The starting design is a 123-residue nanobody that sits against an acylphosphatase from Lactobacillaceae, using mainly its CDR2 and the framework just after it. All effects on binding described here are inferred from computed models of the complex, and neither structures nor outcomes are measured.

Target sequence: MRTVALTVFGRVQGVGFRYATKIAADQCDVNGIVRNLLNGAVYIEASGASAKIAKFIGKIKQSPTPYGKVTRIDLVDLQPKHYTDFRITN

Starting nanobody: QVQLQESGGGLVQAGGSLRLSCAASERLSDDYSVGWFRQAPGREREFLAQIGWSDNIRYYAESVKDRTTISRDNAKNTVYLEMNNLNADDTGIYFCAALGGGYTSNPEDYDYWGQGTQVTVSS

Folding the sequences together gives this model.
Amino acid sequence: MRTVALTVFGRVQGVGFRYATKIAADQCDVNGIVRNLLNGAVYIEASGASAKIAKFIGKIKQSPTPYGKVTRIDLVDLQPKHYTDFRITN
Amino acid sequence: QVQLQESGGGLVQAGGSLRLSCAASERLSDDYSVGWFRQAPGREREFLAQIGWSDNIRYYAESVKDRTTISRDNAKNTVYLEMNNLNADDTGIYFCAALGGGYTSNPEDYDYWGQGTQVTVSS
Repeated sequence: MRTVALTVFGRVQGVGFRYATKIAADQCDVNGIVRNLLNGAVYIEASGASAKIAKFIGKIKQSPTPYGKVTRIDLVDLQPKHYTDFRITN
Repeated sequence: QVQLQESGGGLVQAGGSLRLSCAASERLSDDYSVGWFRQAPGREREFLAQIGWSDNIRYYAESVKDRTTISRDNAKNTVYLEMNNLNADDTGIYFCAALGGGYTSNPEDYDYWGQGTQVTVSS
């Protein structure tokens, strides 16, 4: 079980990115949250099996929506967290 | 074979900053990444940060993420580590290492290592 935080920079707000992230998370069977940050980035926490987390990160770095563009991701391992679903929190 | 050389170490005042360079002897292939580790006396190597050579991911240890920046200059085949607000616990030997594919904090996964550069934080 691995929990990661991603801060995703680029054209990622106002383009359906958070909704597409939830779809990608559900497809990869990972749980967590996604939200917009005041600086224009999108913040994601994702928890699941290590292979599923790796697949999820791959989807995010290529942008899960054709209307977005990811220019940088800051990635951090977190202490394991239990999430029961994947939610958009703002 | 790629050789890595760290530079920029030395004596730094507490509360100050460090800026380390890791120069690769030739351009790394696109699937490589470069990580920074440090080792205090009597401790295991501690992961600090990792950056992909051609992708847009910067991977940070949670313990240092708020004061650490990893970056690269592909034209110079160089990766940089910047760390602010240093204290005595930051003293140690700082190493860069290269990994073909993936992102990991485990030093045993890395393929090539530099020789290390000493950073000493004085009060």

Numbering runs sequentially along each chain, with no antibody scheme. The nanobody lies alongside a target strand, its N56, R58 and Y60 making backbone-to-backbone hydrogen bonds with the target's I73 and L75. Its D55 forms a salt bridge with K61 on a target helix, and its I57 lies against both that lysine and L75. Farther along, the nanobody's Y59, E62 and K65 all touch the target's V76. Every swap below is made in the nanobody.

The first step is Y59W, in CDR2, where the tyrosine rests on the target's L75, V76 and D77 and hydrogen-bonds to D77. Predicted binding is essentially unchanged, so the starting design stays. Tryptophan touches the target's R2, L75 and D77 without the hydrogen bond, and the nanobody's N56 picks up a contact with the target's R72. A different aromatic ring seems to cover this patch about equally well.

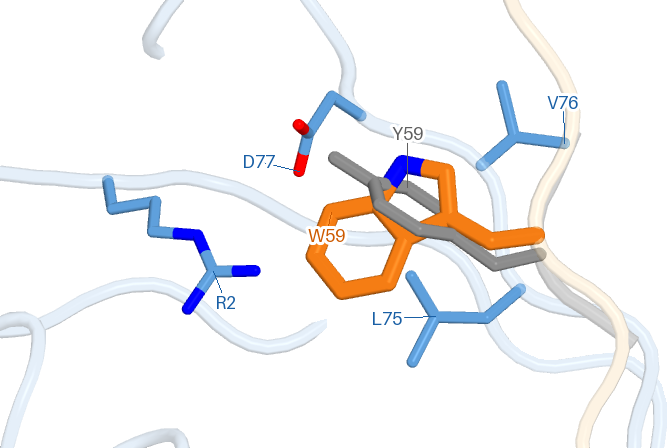
Y59W beside the target's R2, L75, V76 and D77, with the old side chain gray, the new one orange and target residues blue, as in all the close-ups. Dashes in these pictures mark polar contacts in a single prediction; some don't hold up in repeat predictions, and the text doesn't count them.

R58L replaces a CDR2 arginine that lies against the target's R72, bringing two positive charges together, while its backbone pairs with I73 and L75. The variant is predicted to bind better and becomes the best design so far. Leucine keeps both the R72 contact and the backbone bonds, so relief of charge repulsion is the likely reason. Elsewhere, the nanobody's Y103 gains a contact with the target's L75, and its N56 stops resting on T71.

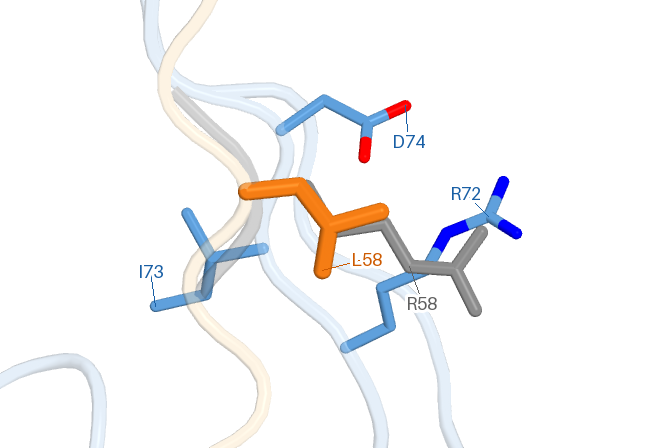
R58L with the target's R72, I73 and D74.

L99G removes the side chain of a CDR3 leucine that has no consistent contact with the target. This swap is expected to enhance affinity and is carried forward with R58L. Glycine makes no steady contact either, but the nanobody's Y103 now reaches I57 on the target's helix. The effect is presumably indirect, perhaps because glycine lets CDR3 settle differently.

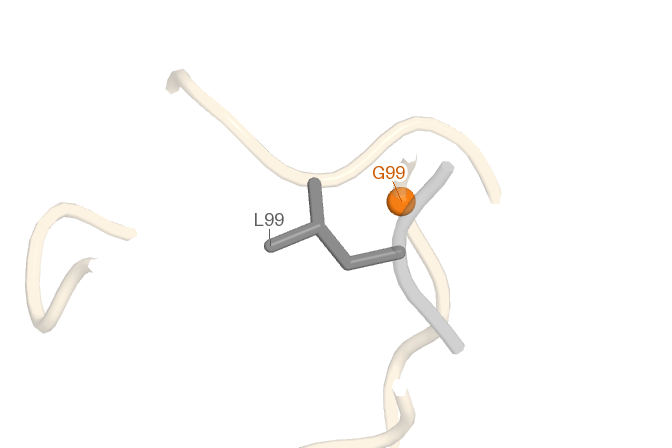
L99G, with no target residue near enough to be drawn.

Next comes I57Y, at the nanobody's CDR2 isoleucine, which now nestles against the target's K61, I73 and L75. The variant is predicted to bind far worse and is dropped. It yields no reliable model of the complex, so its contacts are unknown. A plausible reading is that the space between helix and strand suits a compact nonpolar side chain and cannot take a large ring with a hydroxyl.

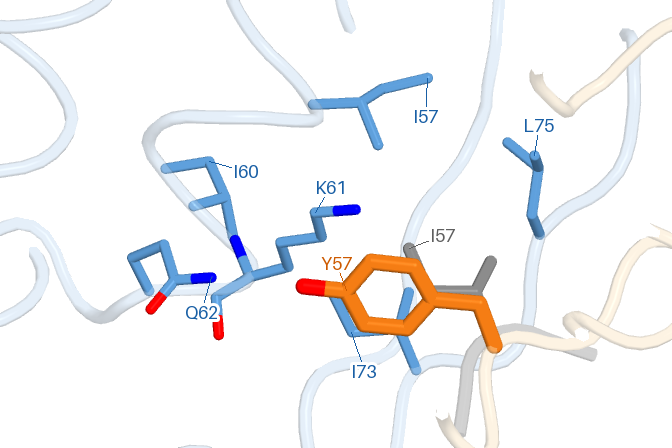
I57Y laid onto the earlier design's pose, among the target's I57, I60, K61, Q62, I73 and L75.

Y59D exchanges the tyrosine, which at this stage hydrogen-bonds to the target's R2 and D77 and lies on L75 and D77, for aspartate. The swap is predicted to be severely damaging and is not kept. No dependable binding arrangement emerges. Aspartate would probably leave L75 uncovered while placing a negative charge near the target's D77.

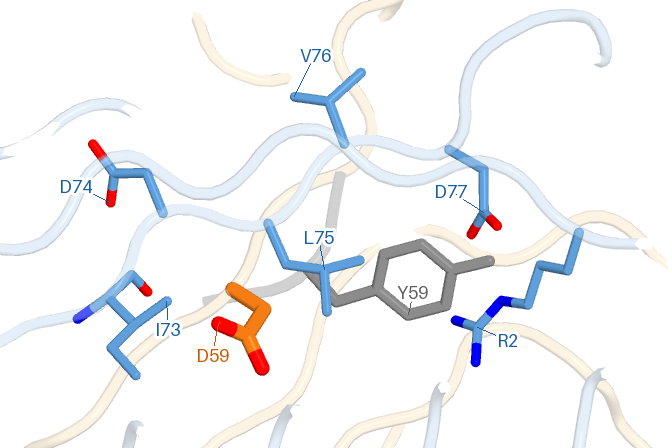
Y59D with the target's R2, I73, D74, L75, V76 and D77.

L58H alters the leucine that rests on the target's R72 and pairs through its backbone with I73 and L75. It is predicted to be neutral, and leucine stays. Histidine makes the same contacts. Because it is mostly uncharged at neutral pH, the result fits the idea that leucine's advantage over arginine comes from shedding the charge.

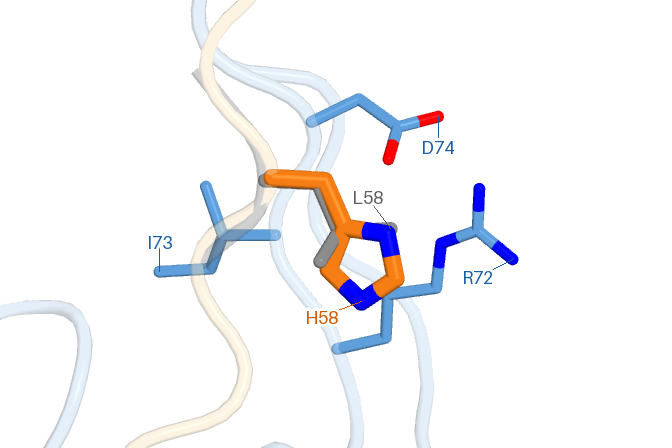
L58H next to the target's R72, I73 and D74.

D55M puts methionine in place of the CDR2 aspartate that forms the salt bridge with the target's K61. Predicted binding is sharply reduced, and the swap is discarded. Methionine still lies against K61, and the nanobody's N56 gains a contact with the target's R72. Nonpolar contact with the lysine apparently cannot make up for the lost charge pair.

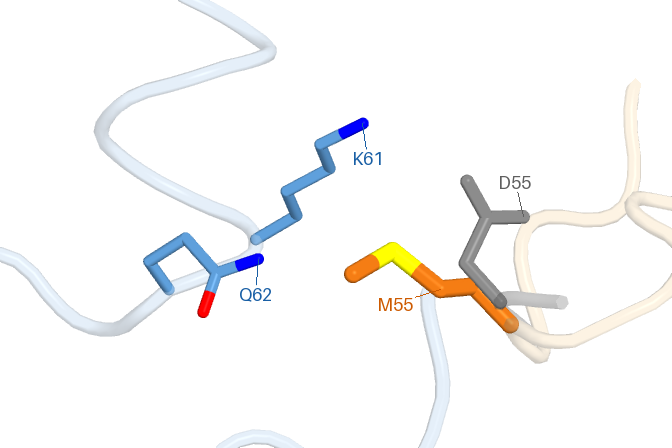
D55M near the target's K61 and Q62.

With I57K, lysine replaces the nanobody isoleucine that touches the target's K61, I73 and L75. This is expected to reduce affinity greatly, so isoleucine remains. The variant cannot be placed on the target with confidence. Lysine would bring a positive charge into largely nonpolar surroundings and close to the target's K61, and either could be costly.

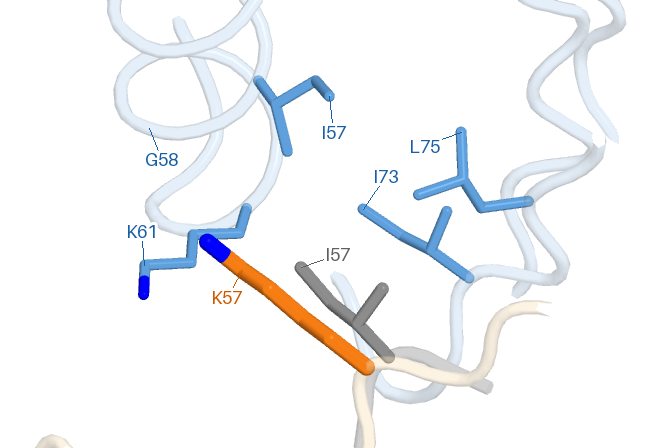
I57K overlaid on the earlier design's pose, with the target's I57, G58, K61, I73 and L75.

L58I trades leucine for its isomer at the position that touches the target's R72 and shares backbone bonds with I73 and L75. The variant is predicted to bind much worse and is set aside. Isoleucine keeps all those contacts, so they do not explain the result. Unlike arginine, leucine and histidine, it branches at the first side-chain carbon, which may fit poorly here, although strands usually welcome that shape.

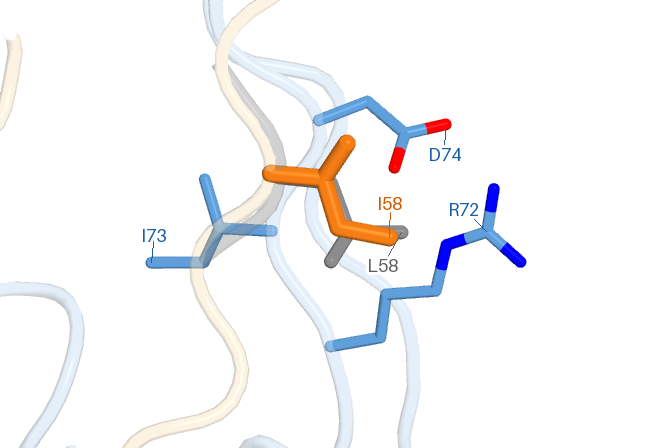
L58I alongside the target's R72, I73 and D74.

Y103I changes a CDR3 tyrosine that lies on the target's I57 and L75, hydrogen-bonds to K61 and makes a backbone hydrogen bond with R2. The swap is predicted to be tolerated, without gain, and tyrosine is retained. Isoleucine still touches the target's I57 and L75, but both hydrogen bonds disappear, as does the contact between the nanobody's I57 and the target's L75. Nonpolar coverage may be the main contribution from this position.

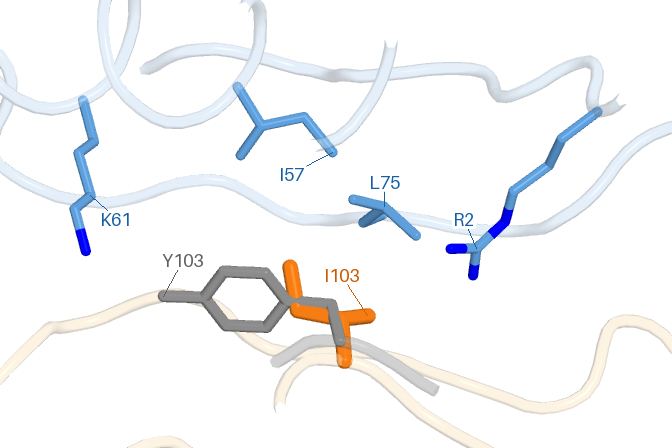
Y103I among the target's R2, I57, K61 and L75.

N56I replaces a CDR2 asparagine that hydrogen-bonds to the backbone of the target's T71 and pairs through its own backbone with I73. It is predicted to be strongly beneficial, and joins R58L and L99G in the best design so far. Isoleucine keeps the I73 pairing, gives up the T71 hydrogen bond and fits against the target's K61, V70 and T71. Covering the valine and the hydrocarbon stem of the lysine is probably worth more than a polar bond that water could also supply.

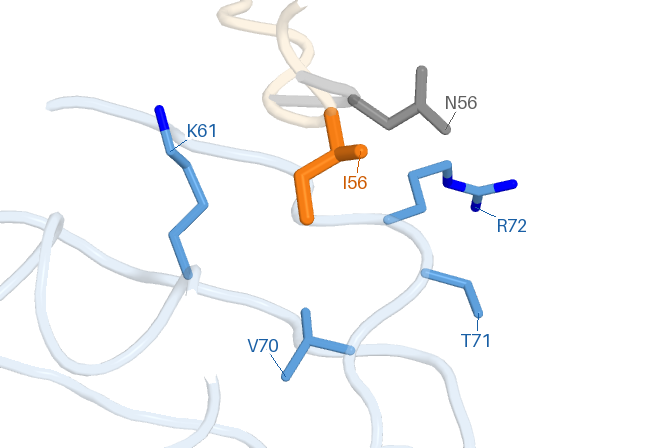
N56I with the target's K61, V70, T71 and R72.

I56T places threonine where the new isoleucine touches the target's K61, V70 and T71 and pairs with I73. Predicted binding is greatly reduced, and isoleucine stays. Threonine keeps the backbone pairing and the T71 contact but reaches neither K61 nor V70. Both residues branch in the same way, so isoleucine's extra length and nonpolar surface seem to be what counts.

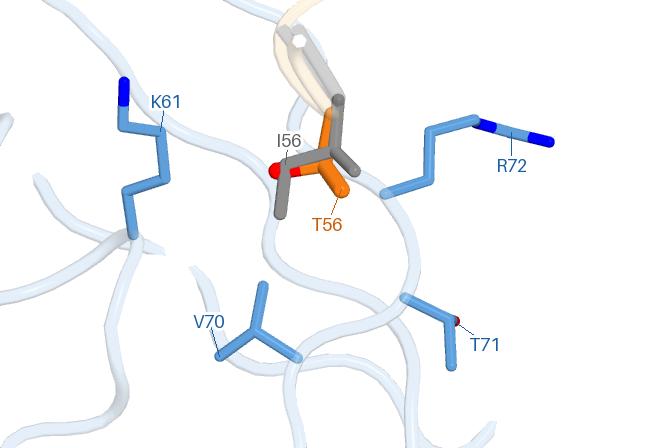
I56T beside the target's K61, V70, T71 and R72.

I56E puts glutamate at the same site, again replacing the isoleucine that spans the target's K61, V70 and T71. The swap is predicted to be highly deleterious and is not adopted. Glutamate holds the I73 backbone bond and touches T71 and R72, but forms no salt bridge and loses K61 and V70. Despite the positive charges nearby, this spot appears to favor nonpolar contact.

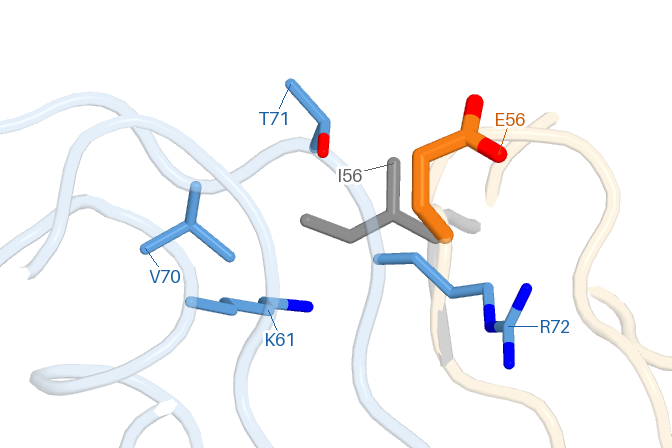
I56E near the target's K61, V70, T71 and R72.

I57R introduces arginine for the nanobody isoleucine lodged against the target's K61, I73 and L75. The variant is predicted to bind far worse, leaving the best design so far as it is. No trustworthy model of the complex results. Like tyrosine and lysine, arginine is longer and more polar than isoleucine, so poor fit and polarity are both possible causes, and like-charge repulsion cannot account for all three.

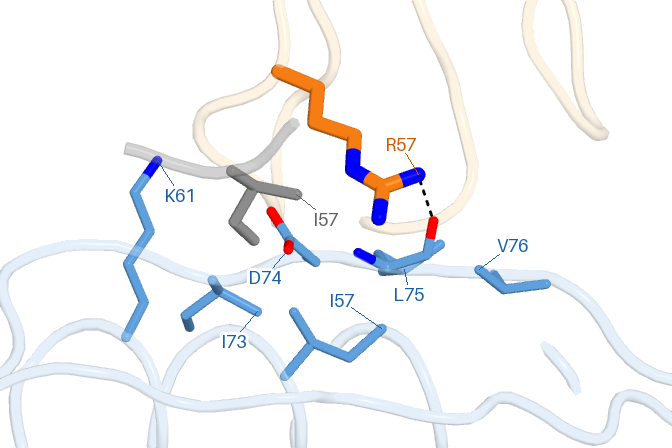
I57R with the target's I57, K61, I73, D74, L75 and V76.

S105Y enlarges a CDR3 serine that makes no lasting contact with the target. Predicted binding is about the same, and serine is kept. The tyrosine only grazes the target's D77, suggesting that this position is too peripheral for the added ring to contribute much.

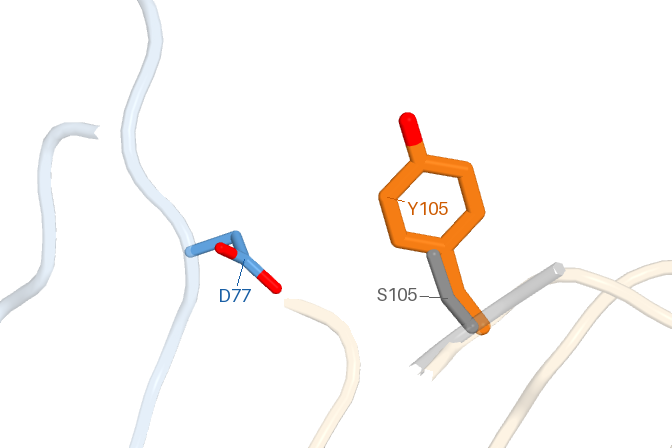
S105Y and the target's D77.

I56G strips away the side chain that rests on the target's K61, V70 and T71, at a residue whose backbone pairs with I73. It is expected to reduce affinity severely and is rejected. The variant finds no convincing position on the target. Glycine offers no nonpolar side chain, and its flexibility may also loosen the backbone pairing.

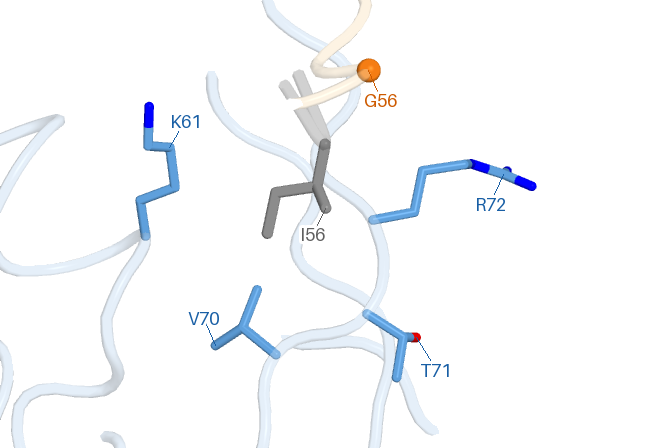
I56G superimposed on the earlier design's pose, with the target's K61, V70, T71 and R72.

Y59F removes just the hydroxyl from the tyrosine that hydrogen-bonds to the target's R2 and D77 and lies on L75 and D77. The swap is predicted to be neutral, and tyrosine stays. Phenylalanine covers L75, V76 and D77 with neither hydrogen bond. Together with the tryptophan and aspartate results, this suggests that the ring matters more than the hydroxyl.

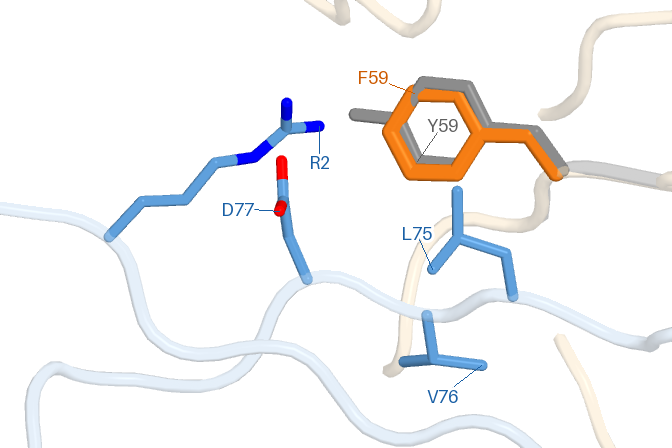
Y59F against the target's R2, L75, V76 and D77.

D55S substitutes a small polar residue for the aspartate in the salt bridge with the target's K61. Predicted binding is reduced, though less drastically than with methionine, and aspartate is retained. Serine makes only glancing contact with the lysine. Both uncharged replacements fall short, which points to the negative charge as the useful feature.

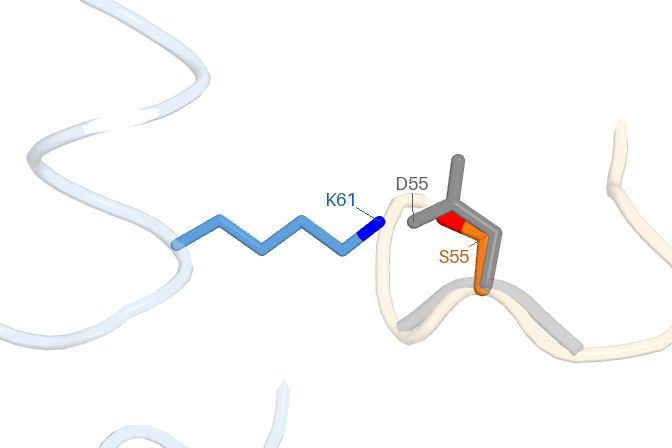
D55S and the target's K61.

The best design overall is N56I/R58L/L99G, which has a confidently modelled interface and is predicted to bind far better than the starting nanobody.

Final nanobody: QVQLQESGGGLVQAGGSLRLSCAASERLSDDYSVGWFRQAPGREREFLAQIGWSDIILYYAESVKDRTTISRDNAKNTVYLEMNNLNADDTGIYFCAAGGGGYTSNPEDYDYWGQGTQVTVSS

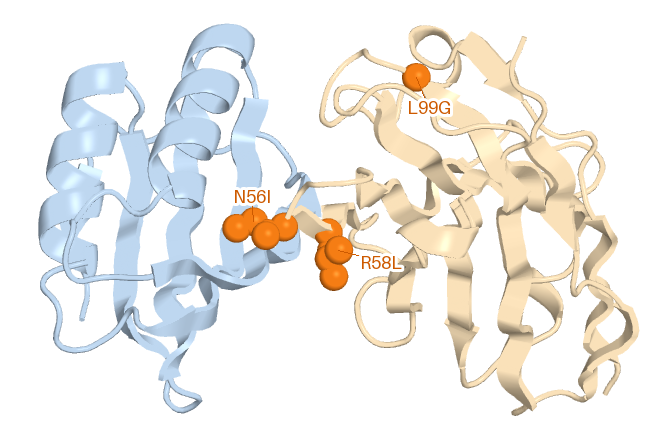
The whole final complex, with the target pale blue, the nanobody pale orange and the side chains that differ from the start as orange spheres.

Against this target, the predictions favor an interface carried by nanobody positions 55 to 59, with the backbone of 56, 58 and 60 paired to the target's I73 and L75. Position 55 does best with a negative charge facing the target's K61. Position 56 favors a nonpolar side chain that reaches the target's K61 and V70, with isoleucine well ahead of asparagine, threonine, glutamate and glycine. Position 57 favors compact, nonpolar isoleucine against the target's K61, I73 and L75. At 58, beside the target's R72, leucine and histidine do equally well, and 59 accepts any of the three aromatic rings tried over the target's L75 and D77.

CDR3 appears to play a supporting part. Glycine is favored over leucine at 99, tyrosine or isoleucine can cover the target's L75 from 103, and a ring at 105 adds little. The predictions argue against losing the charge at 55, small or polar residues at 56, long or bulky polar residues at 57, arginine or isoleucine at 58, and aspartate at 59.